A tyrosine in a loop, with a lysine beside it and a helix nearby, marks this site on a bacterial histidine triad nucleotide-binding protein. The binder is a nanobody of 121 residues, numbered sequentially rather than by an antibody scheme. Every structure and outcome here is computed, and none is confirmed by experiment.

Target sequence: MADCLFCRMIDKELNASVVYEDKYVFAINDINPQAPVHVLIMPKQHISSLDDATEQNLELLGHIQLRAREIARQLGLEGHFRLTTNCGEKAGQRVFHLHYHLLGGDLLDVGVGQGVK

Starting nanobody: QVQLVETGGGLVQPGGSLRLSCTASGFYFSSYDMNWVRQAPGKGLEWLSSIRAFDGKTTYADSVKGRFTISRDNAKNTLYLQMNSLQPDDTAVYFCAREDIYIPTDELDYWGQGTQVTVSS

At the outset, the nanobody's Asp33 (CDR1) and Glu99 (CDR3) form salt bridges with target Lys23, while its Phe54 (CDR2) lies against target Tyr24 and the helix. Each mutant carries swaps in the template, meaning the best nanobody so far.

## Mutant 1: S30D, D55R

Q: Ser30 in CDR1 grazes target Glu59, and Asp55 in CDR2 has no steady partner. Should S30D with D55R be avoided?

A: Yes, predicted binding drops. No reliable pose emerges, so contacts cannot explain why.

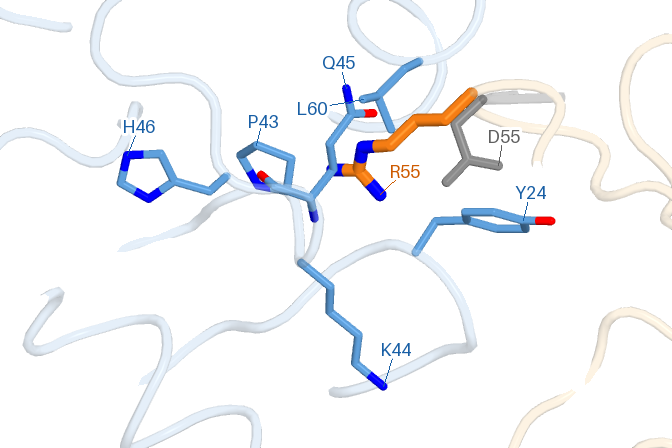
D55R is laid onto the earlier pose near target Tyr24 and Gln45, with the old side chain gray, the new one orange and target residues blue. These views use one predicted model apiece and draw its polar contacts as dashes; only those that persist from model to model count as bonds in the text.

## Mutant 2: I103D, P104T

Q: In CDR3, Ile103 brushes target Lys23 and Pro104 rests on target Asp22. Would swapping in I103D and P104T be an upgrade?

A: Yes, a predicted upgrade, and this becomes the template. Asp103 makes a backbone-to-backbone hydrogen bond with target Lys23, Thr104 meets target Glu21 and Asp22, and binder Asp33 gains packing against Lys23. Losing the rigid proline may let the loop settle closer, though neither swap is tested alone.

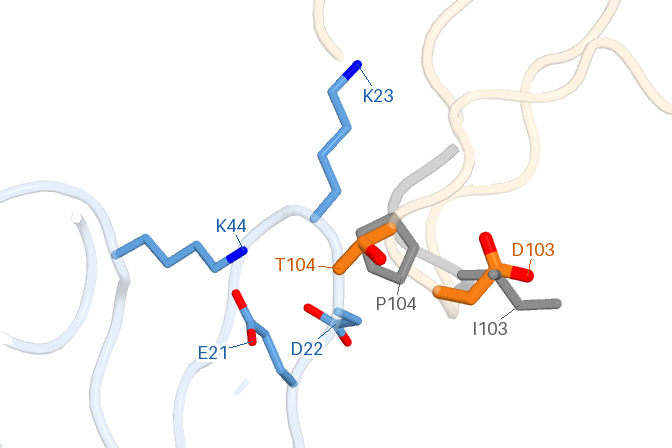
P104T and I103D appear with target Glu21, Asp22 and Lys23.

## Mutant 3: G56P, E107V

Q: Neither Gly56 in CDR2 nor Glu107 in CDR3 steadily touches the target. True or false: G56P with E107V binds less tightly than the template.

A: False; modelled binding is roughly equal, and the template stays. The new residues find no steady partners either.

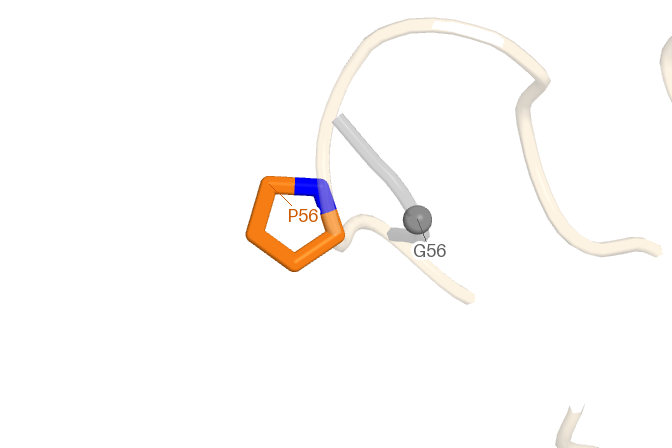
G56P has no target residue close enough to draw.

## Mutant 4: Y28T, R52N, T105K

Q: Tyr28 (CDR1) hydrogen-bonds to target Glu59, Arg52 (CDR2) leans on target Tyr24, and Thr105 (CDR3) has no steady contact. Does the Y28T, R52N, T105K mutant retain, exceed or fall short of the template's binding?

A: It is predicted to retain it, and is not kept. Thr28 loses the hydrogen bond, while Asn52 keeps the packing and hydrogen-bonds to target Lys23 and Tyr24. Gain and loss may cancel.

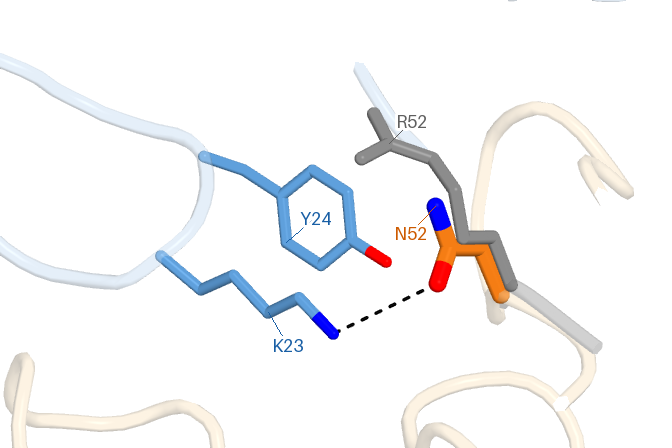
R52N is shown beside target Lys23 and Tyr24.

## Mutant 5: D33F, F54Q, Y102H

Q: Asp33 pairs with target Lys23 and hydrogen-bonds to Tyr24. Phe54 touches target Tyr24, Glu59, Leu60 and His63, and Tyr102 (CDR3) lies on target His63 and Arg67. Do D33F, F54Q and Y102H make a poorer binder?

A: Yes, a far poorer one in the prediction, with no dependable pose. Losing a salt bridge and two large aromatic side chains is a likely cause, but the blame cannot be divided.

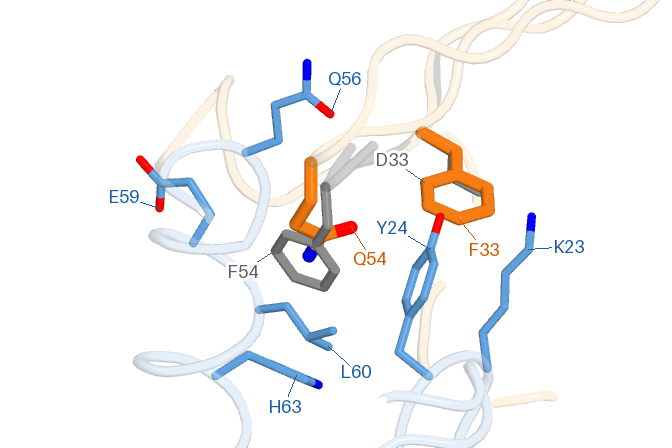
F54Q and D33F are overlaid on the earlier pose near target Lys23, Tyr24, Leu60 and His63.

## Mutant 6: D33A, A53V

Q: Asp33 holds target Lys23 and Tyr24, while Ala53 in CDR2 only skims that tyrosine. Should D33A with A53V be avoided?

A: Yes, computed binding drops sharply, and the pose is uncertain. Alanine cannot form the salt bridge, and valine may crowd the tyrosine.

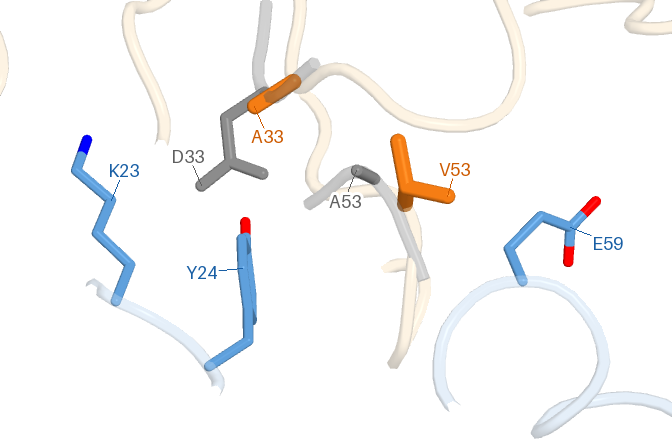
D33A and A53V appear with target Lys23, Tyr24 and Glu59.

## Mutant 7: F54V, D103G

Q: Phe54 spans target Tyr24 and the helix, and Asp103 bonds to the backbone of target Lys23. Suppose someone swaps in F54V and D103G. Is that an upgrade?

A: No, a large predicted downgrade, without a convincing pose. Valine is probably too short to replace the ring, and glycine may loosen CDR3.

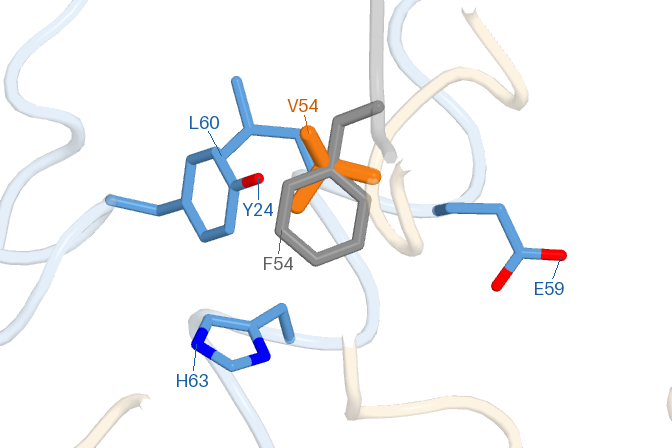
F54V is drawn among target Tyr24, Glu59, Leu60 and His63.

## Mutant 8: D33E, R52E

Q: Asp33 bonds to target Lys23 and Tyr24, and Arg52 rests on that tyrosine. True or false: D33E with R52E weakens binding.

A: True, modelled binding is far weaker, with no trustworthy pose. Glu33 keeps the charge, so its extra length may be the trouble, though this mutant alone cannot clear R52E.

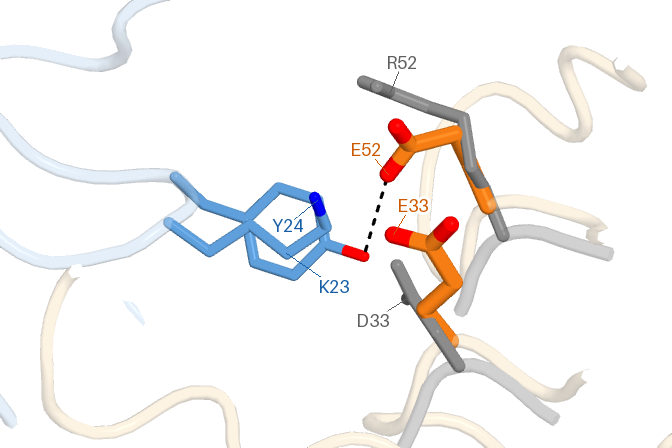
D33E and R52E are shown with target Lys23 and Tyr24.

## Mutant 9: D103T, T105N

Q: Asp103 bonds to target Lys23, while Thr105 has no regular partner. Does D103T with T105N retain, exceed or fall short of the template's binding?

A: It retains the expected binding, and the template stands. Thr103 makes the same backbone bond, which suggests the acid is dispensable, and Asn105 stays unengaged.

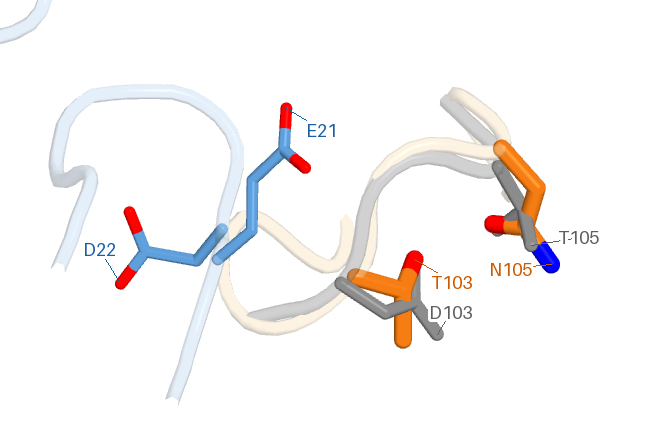
D103T and T105N appear near target Glu21 and Asp22.

## Mutant 10: D33V, T104R

Q: Asp33 engages target Lys23 and Tyr24, and Thr104 sits against target Glu21 and Asp22. Do D33V and T104R make a poorer binder?

A: Yes, predicted binding is far poorer, and the pose is unresolved. Every mutant replacing Asp33 fares badly, which points to that residue, although bulky Arg104 may also contribute.

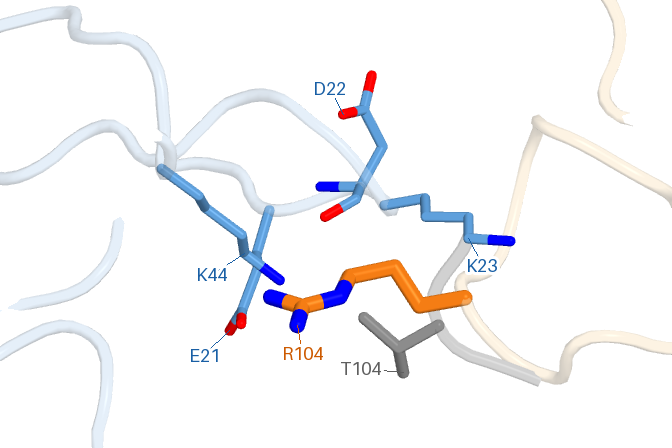
T104R is placed on the earlier pose near target Glu21, Asp22 and Lys44.

## Mutant 11: R52E, D106N

Q: Arg52 lies against target Tyr24, and Asp106 in CDR3 grazes target Lys23. Should R52E with D106N be avoided?

A: Not necessarily; the pair is computed to be neutral and is not kept. Glu52 still rests on the tyrosine. Tolerance of this charge reversal suggests that D33E is the main problem in mutant 8.

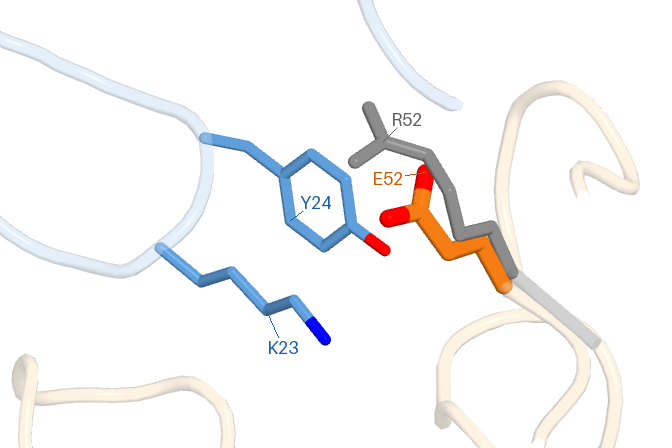
R52E is drawn beside target Lys23 and Tyr24.

## Mutant 12: R52E, T104D

Q: Arg52 contacts target Tyr24, and Thr104 contacts target Glu21 and Asp22. Would R52E with T104D be an upgrade?

A: No, a predicted downgrade. Asp104 gains a salt bridge to target Lys44 but sits close to the target's acidic Glu21. Glu52 makes only faint contact, and binder Asp103 loses its backbone bond. Since mutant 11 tolerates R52E, repulsion at 104 is the likelier cause.

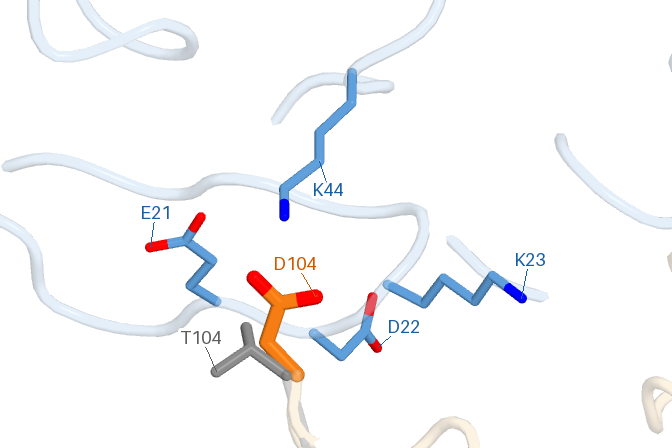
T104D appears among target Glu21, Asp22, Lys23 and Lys44.

## Mutant 13: Y28L, S30K, R52E

Q: Tyr28 hydrogen-bonds to target Glu59, Ser30 brushes it, and Arg52 leans on target Tyr24. True or false: the Y28L, S30K, R52E mutant binds less tightly.

A: False; predicted binding is about equal, so the template stays. Leu28 and Lys30 make no steady contact, and Glu52 skims target Lys23 and Tyr24. The bond to Glu59 seems to matter little.

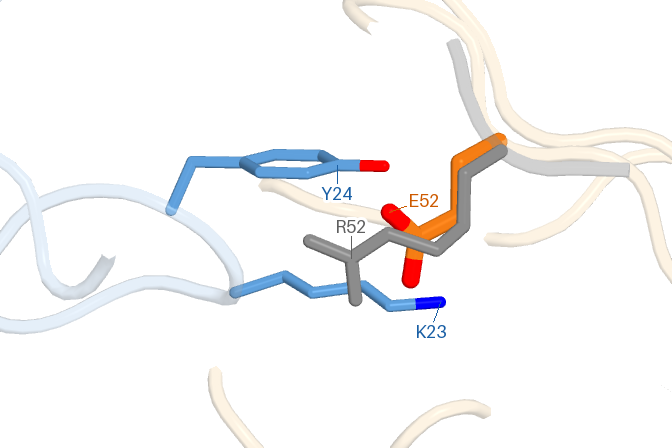
R52E is shown near target Lys23 and Tyr24.

## Mutant 14: F54Y, I101A

Q: Phe54 rests on target Tyr24 and the helix. Ile101 in CDR3 presses against target Lys23 and Tyr24 and shares a backbone hydrogen bond with the lysine. Does F54Y with I101A retain, exceed or fall short of the template's binding?

A: It falls far short in the model, with no credible pose. The added hydroxyl may not fit, or alanine may leave a gap.

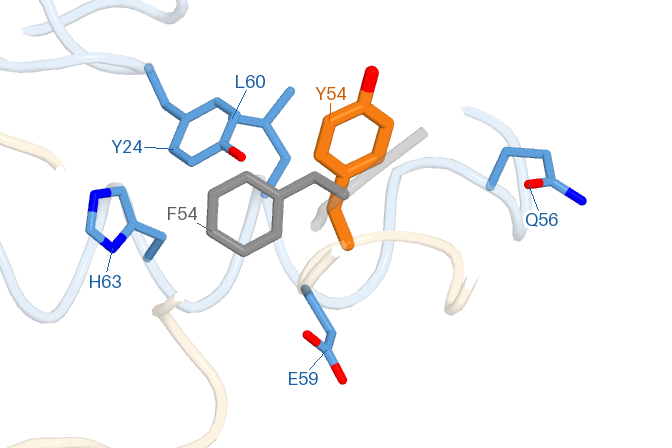
F54Y appears with target Tyr24, Glu59, Leu60 and His63.

## Mutant 15: F54E, D106K

Q: Phe54's target partners include Glu59 and Leu60, and Asp106 just reaches target Lys23. Do F54E and D106K make a poorer binder?

A: Yes, expected binding is much poorer, and no pose is reliable. Both swaps plausibly bring like charges together, and F54E also gives up hydrophobic packing.

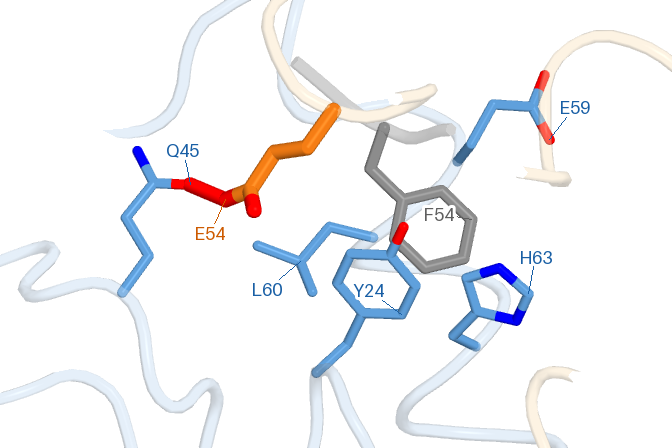
F54E is drawn with target Tyr24, Glu59, Leu60 and His63.

## Mutant 16: Y102T, D103I

Q: Tyr102 lies on target His63 and Arg67, and Asp103 bonds to target Lys23. Should Y102T with D103I be avoided?

A: Yes, predicted binding falls steeply, leaving the pose uncertain. The starting design adopts a pose with Ile103, so suspicion falls on losing the ring at 102, a good partner for flat histidine and arginine groups.

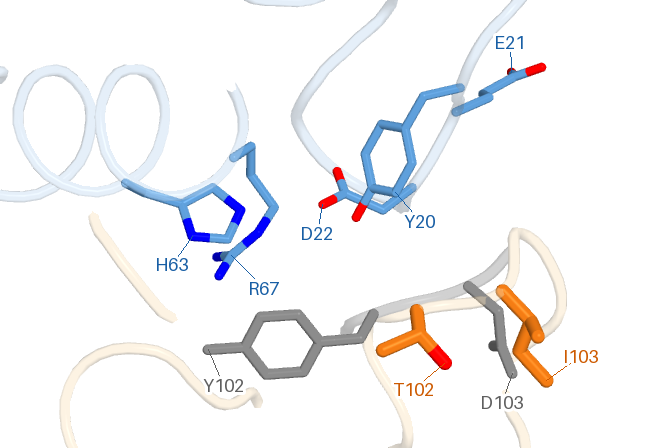
Y102T and D103I appear with target Asp22, His63 and Arg67.

## Mutant 17: A53L, I101L

Q: Ala53 grazes target Tyr24, and Ile101 fits against target Lys23 and Tyr24. Suppose someone swaps in A53L and I101L. Is that an upgrade?

A: No, a large computed downgrade, with no clear pose. Both positions stay hydrophobic, so size or branching at one or both probably matters.

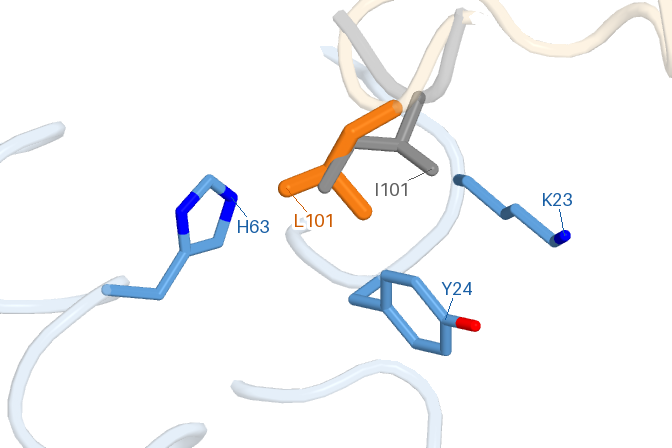
I101L is shown with target Lys23, Tyr24 and His63.

## Mutant 18: R52S, D55I, G56P

Q: In CDR2, Arg52 touches target Tyr24, while Asp55 and Gly56 lack steady partners. True or false: the R52S, D55I, G56P mutant binds less tightly.

A: False; it is predicted to bind more tightly and becomes the template. Ser52 hydrogen-bonds to target Tyr24, Ile55 packs against it, and Pro56 brushes target Gln56. Binder Asp103 loses its backbone bond, but enclosing the tyrosine more fully may outweigh that.

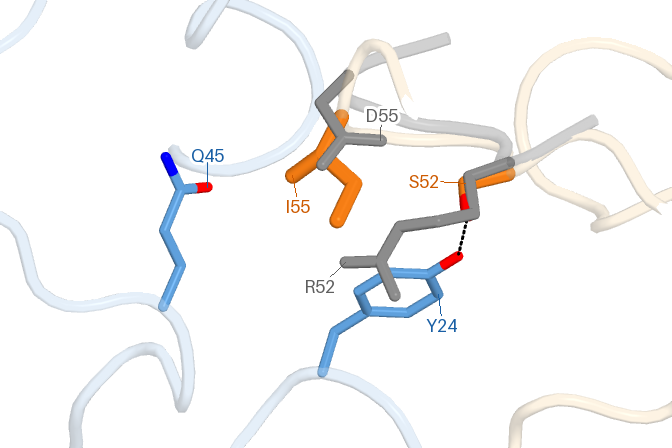
R52S and D55I appear beside target Tyr24 and Gln45.

## Mutant 19: T105K, D106N

Q: Thr105 has no steady contact, and Asp106 skims target Lys23. Do T105K and D106N make a poorer binder?

A: No, a better one by prediction, and both swaps are kept. Asn106 settles against target Lys23, while Lys105 finds no steady partner. A less negative CDR3 may suit target Glu21 and Asp22. Each swap also appears in a neutral mutant, so neither earns sole credit.

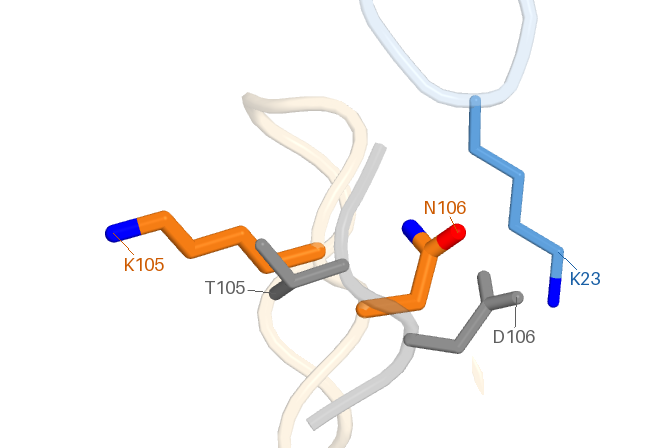
D106N and T105K are drawn with target Lys23.

## What the predictions favor

Mutant 19 is the best design, carrying R52S, D55I, G56P, I103D, P104T, T105K and D106N. Its predicted binding is far better than the starting nanobody's, although confidence in the modelled interface is only moderate.

Final nanobody: QVQLVETGGGLVQPGGSLRLSCTASGFYFSSYDMNWVRQAPGKGLEWLSSISAFIPKTTYADSVKGRFTISRDNAKNTLYLQMNSLQPDDTAVYFCAREDIYDTKNELDYWGQGTQVTVSS

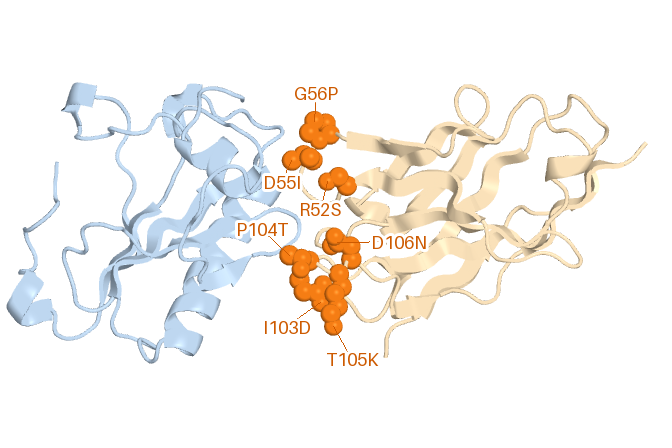
The final complex shows the target in pale blue and the binder in pale orange, with side chains that differ from the start as orange spheres.

The predictions favor a binder that surrounds target Lys23 and Tyr24. On the nanobody, the short acid Asp33 engages both, Glu99 adds a salt bridge, and branched Ile101 supplies packing and a backbone bond. The aromatic rings of Phe54 and Tyr102 cover the target helix. Gains come in groups: small polar Ser52 with hydrophobic Ile55 and Pro56, uncharged Thr104 with Asp103, and neutral Asn106 with Lys105.

The predictions disfavor an acid at binder position 104, close to target Glu21. They also argue against enlarging the binder's Ala53 or replacing its Asp33, Phe54, Ile101 or Tyr102, though each of these warnings rests on swaps made in combination.